Designing a minibinder against a Streptomyces MarR family regulator

The target is a MarR family winged helix-turn-helix transcriptional regulator from an unclassified Streptomyces.

Target sequence: MHGLAQDGDEPYALTGERPIAGRLFSSLQLINSAVDARTNPIYHRHGIHRADYPVLDALARHRPTPVLAPTELARRLAITTGALTPRLDRLEAAGLIQRLSVPRDRRRLHIRLTPAGRRCVQAVGLDLSSHLQETVQSMGKNQLDELASLLKALERCLRT

Starting binder, 66 residues: MSAAELVKKLKNYEAFHGREMARGPVELLFGPEIAEEFGKAIEADETVEEFLSRYSEEELEEAARR

In silico complex, binder last:
């Protein structure tokens, strides 16, 4: 089914006569860009960068206390600690996280969500879910389940 | 924001992030007392919409103003 891409109107078509692997990865790139375009205004409205949200989200999901060592946080986000540091610097400057000593490991600073950070991640989460969930509502449940399963299979291929 | 809009936002959040995660936004919007009751509703396998139906729109809107 080729209802989304049109010849002549796009310099590069996601669908059409390309071999399947090329079409697949071109589609993934355009989908990611479209998601970013829809969600970046939401992040900006709440005073954060797109890369900052996953940091806040990982902390919010860690219970009973949203406190993590930087190495563990980087691991959960699948990034290096070097990539994490500027995100932490921005978030700390914005008052959304705090670096602190914890009783169990007083030699290394850990990252904590502040009350403002908790409010921010929850408010952003509400806006993101409202927008993105409505976007996929036109797809049937079986279609979404199948897509999620195939995306998980692709993730496994890419991890090797 | 109306009660209907708040409930719709929470339904979308629950569908996107899972019911357990919706406790945070319930607390953000309605305060810790309603969120604690939602924690019990989760154990009873209630959706956020089913749980919130026990409150009137006025009750929800008043809680959200605090």
């Amino acid at each position: 089914m080729h209802g989304l891409a049109q010849d002549g109107d796009e310099p590069y078509a996601l669908t059409g006569e390309r071999p399947i692997a090329g079409r697949l990865f071109s589609s993934l790139q355009l989908i990611n860009s479209a998601v970013d375009a829809r969600t970046n205004p939401i992040y900006h409205r709440h005073g954060i960068h797109r890369a900052d949200y996953p940091v806040l989200d990982a902390l919010a999901r860690h219970r009973p206390t949203p406190v993590l060592a930087p190495t563990e946080l980087a691991r959960r986000l699948a990034i290096t600690t070097g990539a994490l540091t500027p995100r932490l610097d921005r978030l700390e400057a914005a008052g959304l996280i705090q670096r602190l000593s914890v009783p169990r490991d007083r030699r290394r600073l850990h990252i904590r969500l502040t009350p403002a950070g908790r409010r921010c991640v929850q408010a952003v989460g509400l806006d993101l879910s409202s927008h993105l969930q409505e976007t996929v509502q036109s797809m049937g449940k079986n279609q979404l389940d199948e897509l999620a399963s195939l995306l998980k299979a692709l993730e496994r291929c890419l991890r090797t | 924001m109306s009660a209907a809009e708040l409930v719709k936002k929470l339904k979308n959040y629950e569908a996107f992030h899972g019911r357990e995660m919706a406790r945070g936004p319930v607390e953000l919007l309605f305060g810790p007392e309603i969120a604690e009751e939602f924690g019990k509703a989760i154990e009873a396998d209630e959706t956020v919409e089913e749980f919130l139906s026990r409150y009137s729109e006025e009750e929800l809107e008043e809680a959200a103003r605090r």

All structures and binding changes here are computed predictions, not laboratory observations.

1. Does L10F+F16M give better affinity than the parent sequence, here the starting binder? Result: No, predicted affinity is poorer. In the binder's first helix, Leu10 only grazes target Leu126, while Phe16 rests against target Ser129 and Leu132. Flexible methionine may replace that flat ring poorly, but the mutant has no reliable docked structure to show it. Neither substitution is kept.

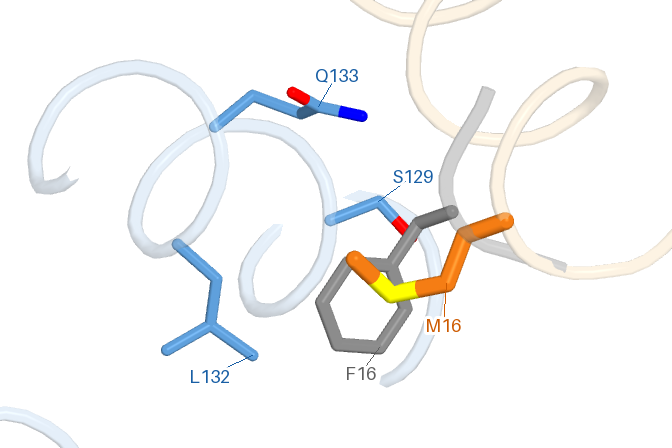
F16M near target Ser129, Leu132 and Gln133, with the old side chain gray, the new one orange and target residues blue. Only one of the repeated predictions is pictured each time, with dashes for its possible hydrogen bonds; the text counts only contacts that most of the models share.

2. Does N12Q+Y13D bind tighter, looser or the same? Result: Much looser, by prediction. In the parent sequence, Asn12 meets target Ser130 and Gln133, and Tyr13 covers target Gly125 and Leu126, with a backbone hydrogen bond to Ser129. The mutant's placement is uncertain, but swapping a ring for a charge over this nonpolar patch is plausibly costly. The pair is dropped.

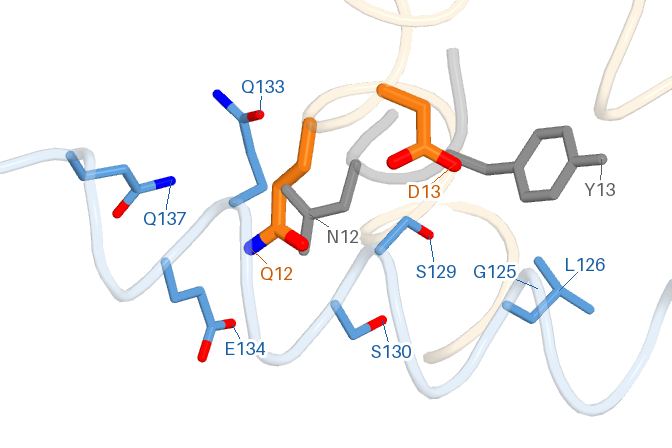
N12Q+Y13D laid onto the parent's pose, near target Gly125, Leu126, Ser129, Ser130 and Gln133.

3. What is the net effect of A15V+P25D? Result: A large predicted loss in binding. Binder Ala15 lies against target Gln133, and Pro25, in the second helix, against target Leu126. Aspartate would put a charge beside that leucine, though no dependable pose emerges to confirm a cause. The parent sequence stands.

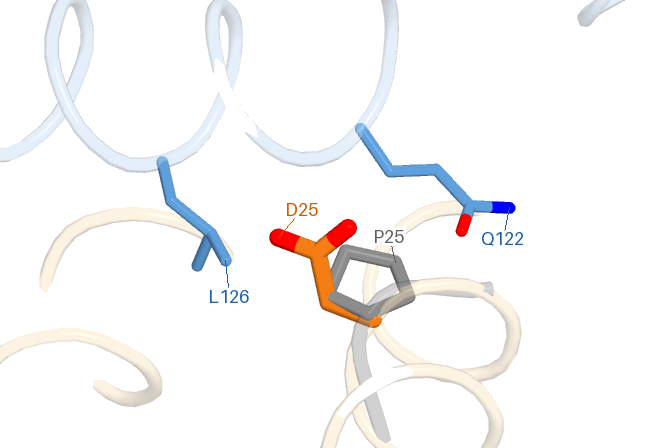
P25D laid onto the parent's pose, beside target Gln122 and Leu126.

4. Does Y13H+P25V damage binding? Result: It does; modelled binding suffers. Both binder positions originally touch target Leu126. Histidine is smaller and more polar than tyrosine, and valine reshapes the surface that proline offers, so either could loosen the fit. The docking is too uncertain to tell, and both are discarded.

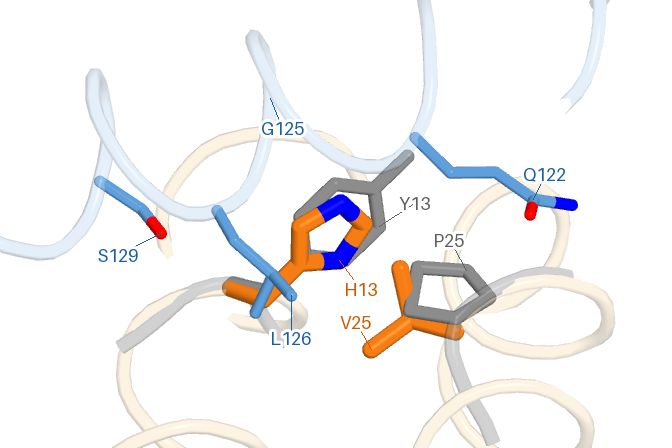
Y13H+P25V near target Gln122, Gly125, Leu126 and Ser129.

5. Does Y13F+H17F improve on the affinity of the parent sequence? Result: Yes, predicted affinity is far better. Binder Phe13 keeps tyrosine's contacts with target Gly125 and Leu126 and the backbone hydrogen bond to Ser129, so the hydroxyl appears dispensable. Position 17 trades histidine's hydrogen bond to target Arg61 for packing on Gly125 and Ser129. Such small residues leave room for a ring to lie close to the target helix, which may explain the gain, although neither substitution is tested alone. This mutant becomes the parent sequence.

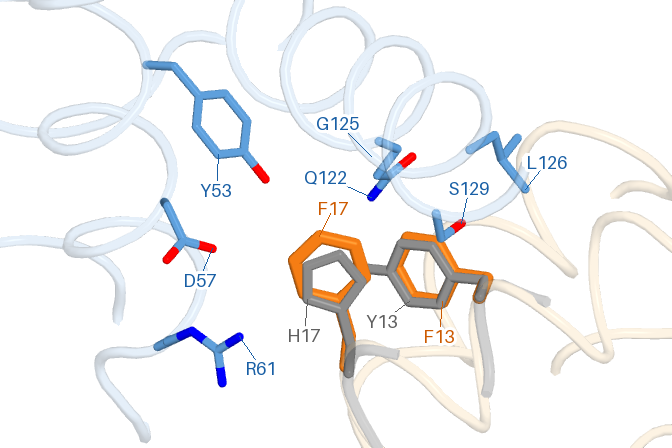
Y13F+H17F among target Arg61, Gly125, Leu126 and Ser129.

6. Is binding tighter, looser or unchanged with M21D+L28Y? Result: Tighter, in the model. In the binder's second helix, Asp21 keeps methionine's contact with target Arg61 and adds a salt bridge to it. Tyr28 retains leucine's contacts with target Arg119, Gln122 and Ala123 and also reaches Leu126. Elsewhere, binder Ala15 picks up contact with target Gln133, while Phe13 loses its backbone hydrogen bond. Charge pairing and broader packing could both contribute, and both substitutions join the parent sequence.

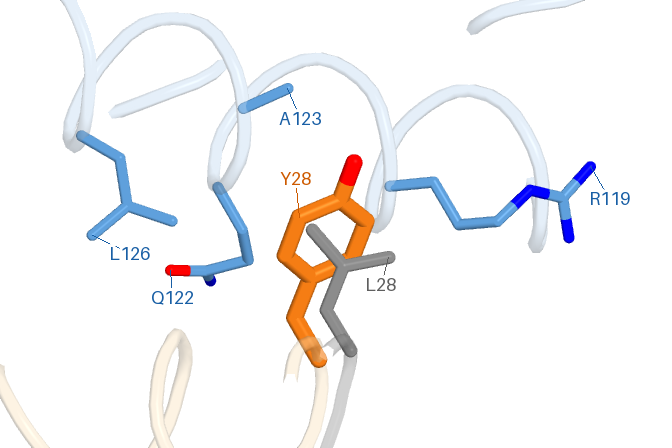
L28Y beside target Arg119, Gln122, Ala123 and Leu126.

7. What does F16T+L29Y do to binding overall? Result: A large net loss is predicted. Binder Thr16 still touches target Ser129 and forms a hydrogen bond to Gln133, but gives up phenylalanine's contact with Leu132. Tyr29 meets target Leu126, as leucine does. Among other shifts, binder Phe13 regains its backbone hydrogen bond and Lys8 loses its salt bridge to target Glu134. The new polar contacts apparently fail to repay what is lost, so the pair is set aside.

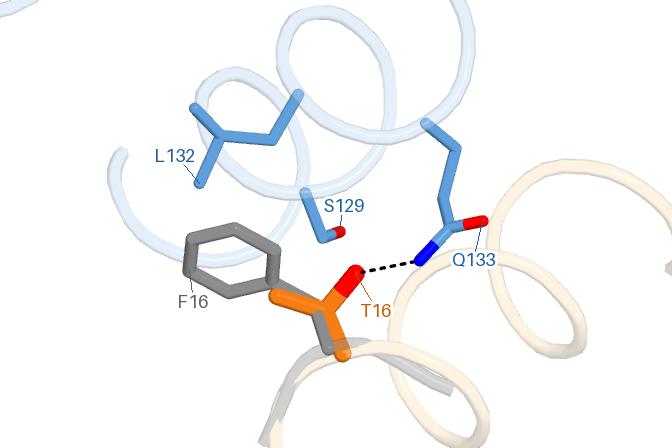
F16T beside target Ser129, Leu132 and Gln133.

8. Is N12A+G24D harmful to binding? Result: It is; computed binding suffers badly. Binder Gly24 hardly reaches target Gln122, whereas Asp24 forms a salt bridge with Arg63, in a target loop. However, Ala12 keeps only Gln133 of asparagine's two target partners, and the binder's Lys8 salt bridge and Ala15 contact disappear. A weaker hold by the first helix may outweigh the new charge pair. Neither substitution is retained.

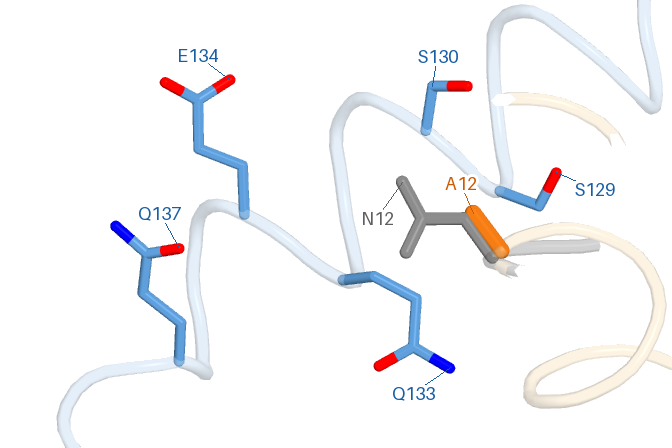
N12A near target Ser130, Gln133 and Glu134.

9. Does E20L+D21W raise affinity above that of the parent sequence? Result: No, expected affinity is poorer. Binder Glu20 only brushes target Arg63, and Leu20 finds no lasting partner. Trp21 still lies against target Arg61 but cannot form aspartate's salt bridge. Removing two negative charges near these arginines is a likely cost, and the parent sequence is unchanged.

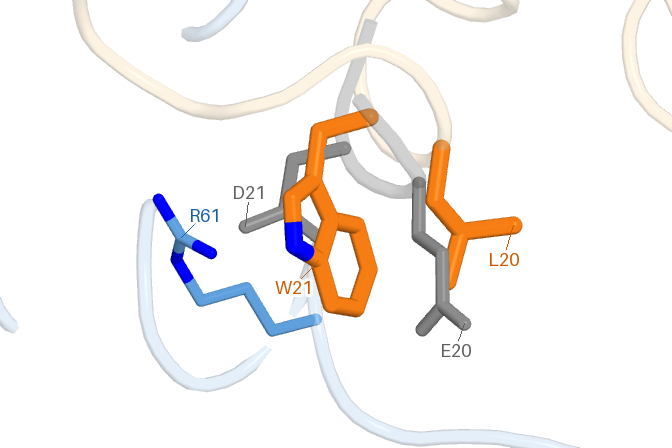
E20L+D21W with target Arg61.

10. What is the verdict on P25V+Y28E: tighter, looser or the same? Result: Far looser, as modelled. Binder Val25 touches target Gln122 as well as Leu126, and Gly24 gains a backbone hydrogen bond to Gln122. But Glu28 loses tyrosine's contacts with target Ala123 and Leu126, and makes no salt bridge despite touching Arg119. Binder Leu29 also leaves Leu126, and Asp21 packs less against target Arg61. Lost nonpolar cover probably matters, and the pair is dropped.

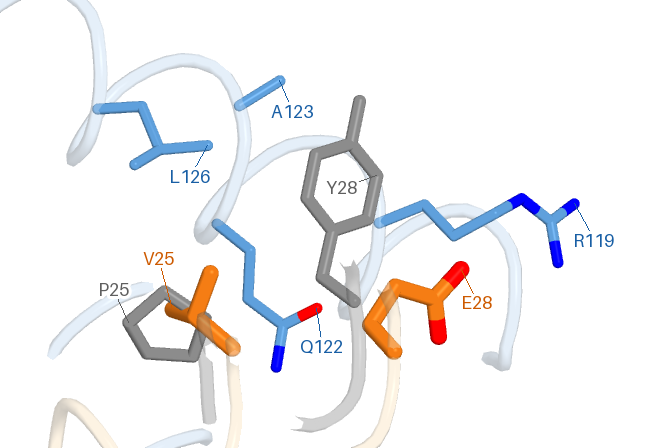
P25V+Y28E against target Arg119, Gln122, Ala123 and Leu126.

11. On balance, how does N12S+G24D affect binding? Result: A net loss, by prediction. Binder Asp24 again pairs with target Arg63, while Ser12 loses target Ser130 and Ala15 loses Gln133. This mutant differs from mutant 8 only at position 12, and its setback is smaller. Serine therefore seems better tolerated than alanine, perhaps because it is polar like its surroundings and the binder's Lys8 salt bridge survives. The parent sequence still stays.

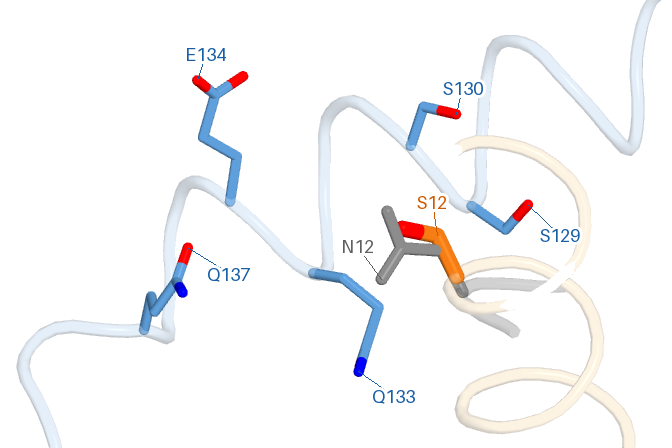
N12S near target Ser130, Gln133 and Glu134.

12. Does R23E+P25F hurt binding? Result: It does; predicted binding falls sharply. Binder Arg23 sits near the like charge of target Arg63, so glutamate looks attractive on paper. Phenylalanine, though, is much bulkier than Pro25 and may crowd target Leu126. With no trustworthy pose, the two effects cannot be separated, and neither substitution is kept.

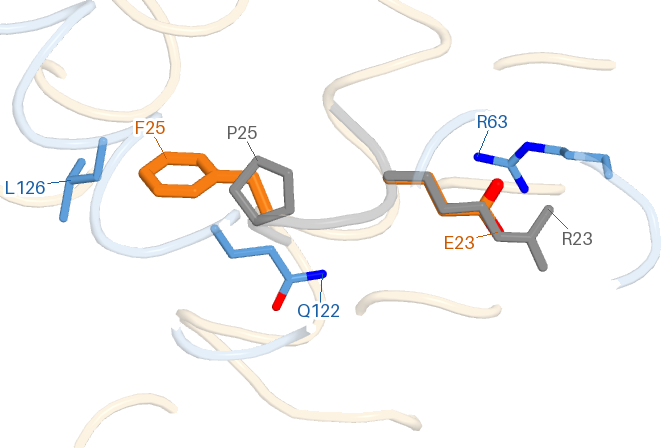
R23E+P25F near target Arg63, Gln122 and Leu126.

13. Does D21M+Y28E have better affinity than the parent sequence? Result: No, computed affinity is far poorer. Binder Met21 touches target Ala60 and Arg61 but forfeits the salt bridge. Glu28 keeps only Arg119 of tyrosine's target partners, and binder Leu29 again parts from Leu126. A new contact between binder Phe17 and target Tyr53 seems too little compensation for weakening the second helix's hold at two places. The mutant is discarded.

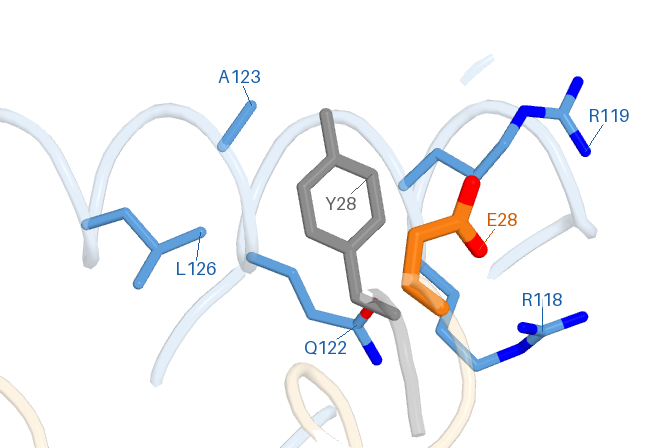
Y28E near target Arg119, Gln122, Ala123 and Leu126.

14. Does A15V+F17H tighten binding, loosen it or leave it alone? Result: It is predicted to loosen it greatly. Binder His17 recovers its hydrogen bond to target Arg61 but abandons phenylalanine's packing on Gly125 and Ser129. Val15, though larger than alanine, scarcely meets target Gln133. Together with mutant 5, this suggests that ring packing at 17 is worth more than the hydrogen bond, although valine may share the blame. Both substitutions are dropped.

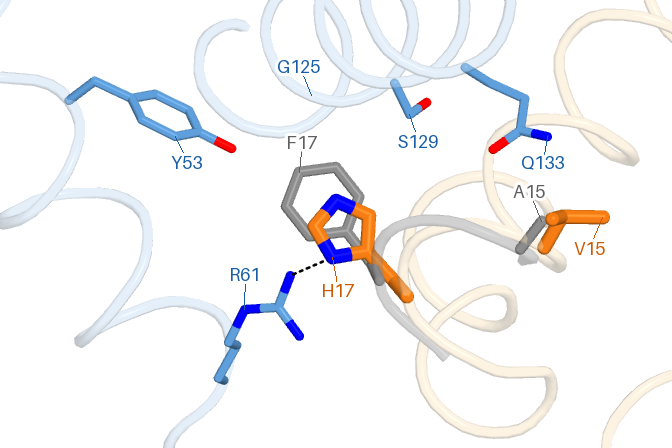
A15V+F17H near target Arg61, Gly125, Ser129 and Gln133.

15. What is the net effect of introducing L10R+P25Y? Result: A large loss in modelled binding. Arginine puts a charge at binder position 10, on the fringe of target Leu126, and tyrosine puts a large ring where compact Pro25 meets the same leucine. Either could disturb the fit, but the binder's position is too uncertain for contacts to explain the result. The parent sequence stands.

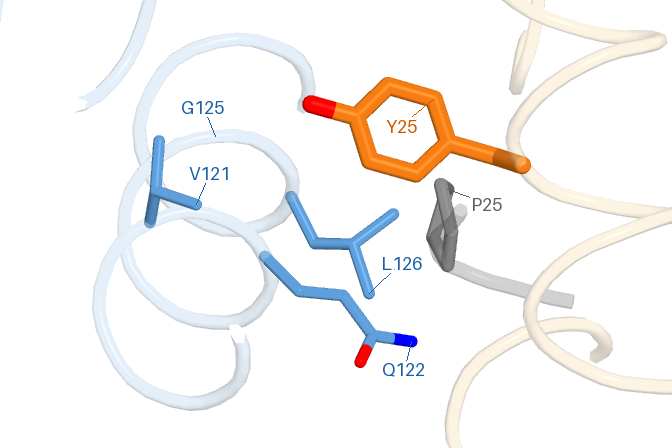
P25Y near target Val121, Gln122, Gly125 and Leu126.

16. Does F13D+F17L impair binding? Result: It does; expected binding suffers severely. The mutant removes both binder rings that cover target Gly125 and its neighbors Leu126 and Ser129, and no convincing complex is predicted. As in mutant 2, aspartate at 13 is a plausible culprit, though leucine may also cover the flat patch less well. Neither is carried forward.

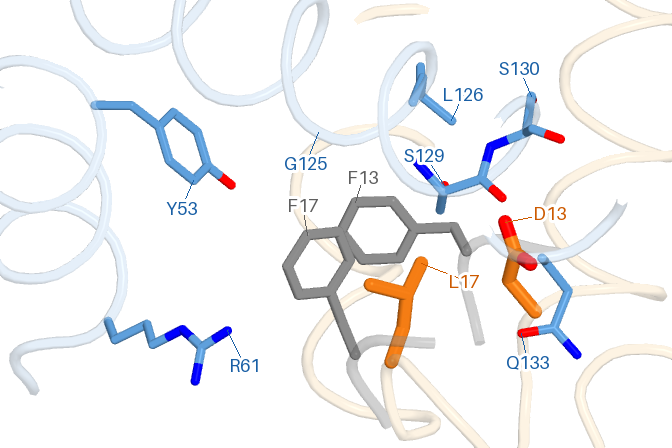
F13D+F17L laid onto the parent's pose, near target Gly125, Leu126 and Ser129.

17. Does G24D+Y28E give higher affinity than the parent sequence? Result: No, predicted affinity is much lower. Binder Asp24 makes its salt bridge to target Arg63, but Glu28 only skims Arg119, losing tyrosine's broad contact, and binder Leu29 comes off target Leu126. That last loss accompanies every Glu28 mutant, suggesting that the ring helps seat this stretch of helix. The pair is set aside.

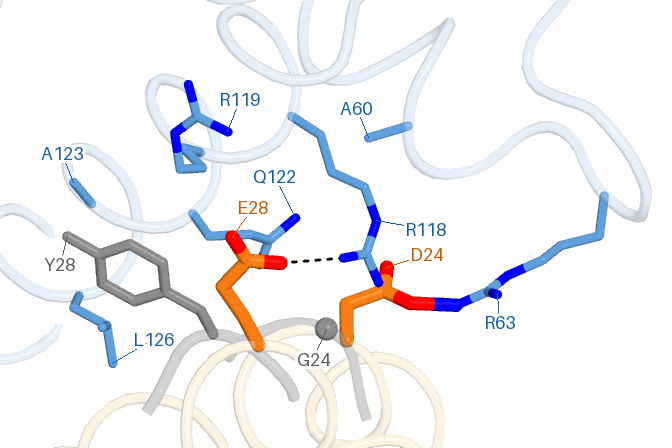
G24D+Y28E near target Arg63, Arg119, Gln122, Ala123 and Leu126.

18. Is F16L+R23S a tighter, looser or equal binder? Result: Much looser, according to the model. Binder Leu16 touches target Ser129 and Leu132, just as phenylalanine does, and Ser23 removes the like charge near target Arg63 without finding a partner. Binder Lys8 loses its salt bridge, while Phe13 and Pro25 each gain a contact. These changes do not readily explain so large a drop, though leucine may fill the site less fully than a ring. Neither substitution is kept.

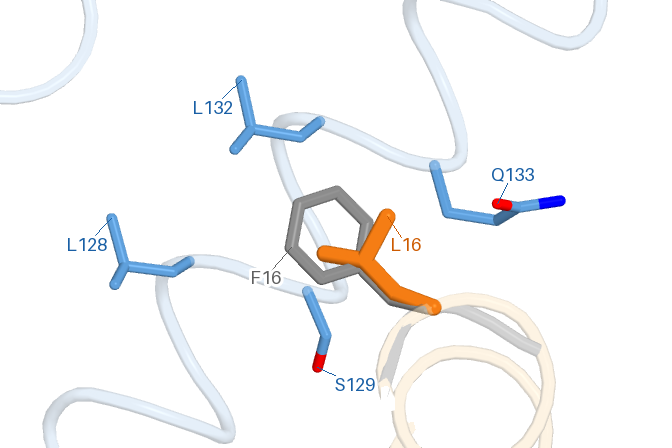
F16L beside target Leu128, Ser129, Leu132 and Gln133.

19. What is the overall effect of K8E+Y28F? Result: A predicted net loss in binding. Binder Phe28 preserves tyrosine's contacts with target Arg119, Gln122, Ala123 and Leu126. Glu8 replaces lysine's salt bridge to target Glu134 with a like charge and holds no stable contact. The charge reversal is the likelier cause, although a role for the missing hydroxyl cannot be excluded. The parent sequence is retained.

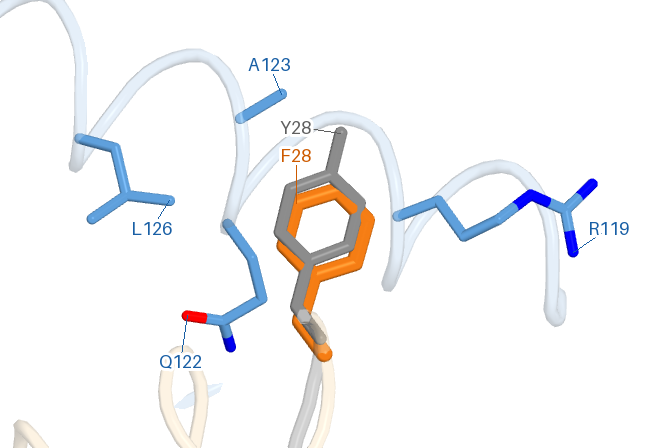
Y28F against target Arg119, Gln122, Ala123 and Leu126.

The best design overall is mutant 6, which carries Y13F+H17F+M21D+L28Y. It is predicted to bind far better than the starting binder, with a confidently modelled interface.

Final sequence: MSAAELVKKLKNFEAFFGREDARGPVEYLFGPEIAEEFGKAIEADETVEEFLSRYSEEELEEAARR

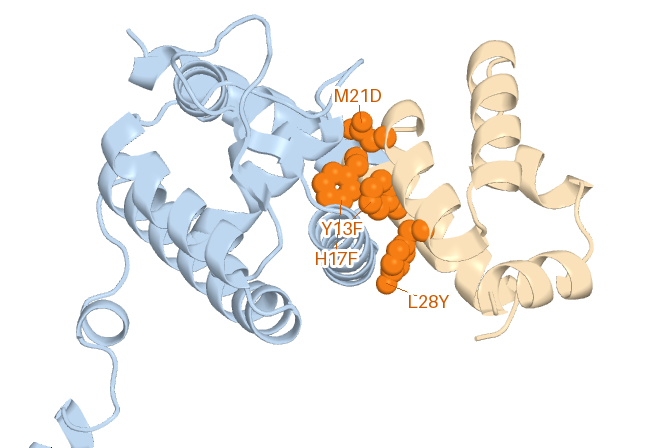
The whole final complex, with the target pale blue, the binder pale orange and side chains that differ from the start as orange spheres.

The predictions favor aromatic cover along the target helix running from Arg119 to Glu134. Binder Phe13 and Phe17 lie over target Gly125, Leu126 and Ser129, Phe16 reaches Leu132, and Tyr28 spans Arg119, Gln122, Ala123 and Leu126. Compact Pro25 and nonpolar Leu29 complete the packing around target Leu126. Around this core, the favored binder has an acid at 21 for target Arg61, lysine at 8 for Glu134, asparagine at 12 for Ser130 and Gln133, and small alanine at 15.

Because substitutions come in pairs, the cautions are inferences. The predictions disfavor acids at binder positions 8, 13 and 28, loss of the phenylalanine at 16 or 17, and replacement of Pro25, whether by charged, branched or aromatic side chains. No mutant that adds a salt bridge to target Arg63 or removes the like charge beside it comes out ahead, so charge pairing appears most useful when the surrounding packing stays intact.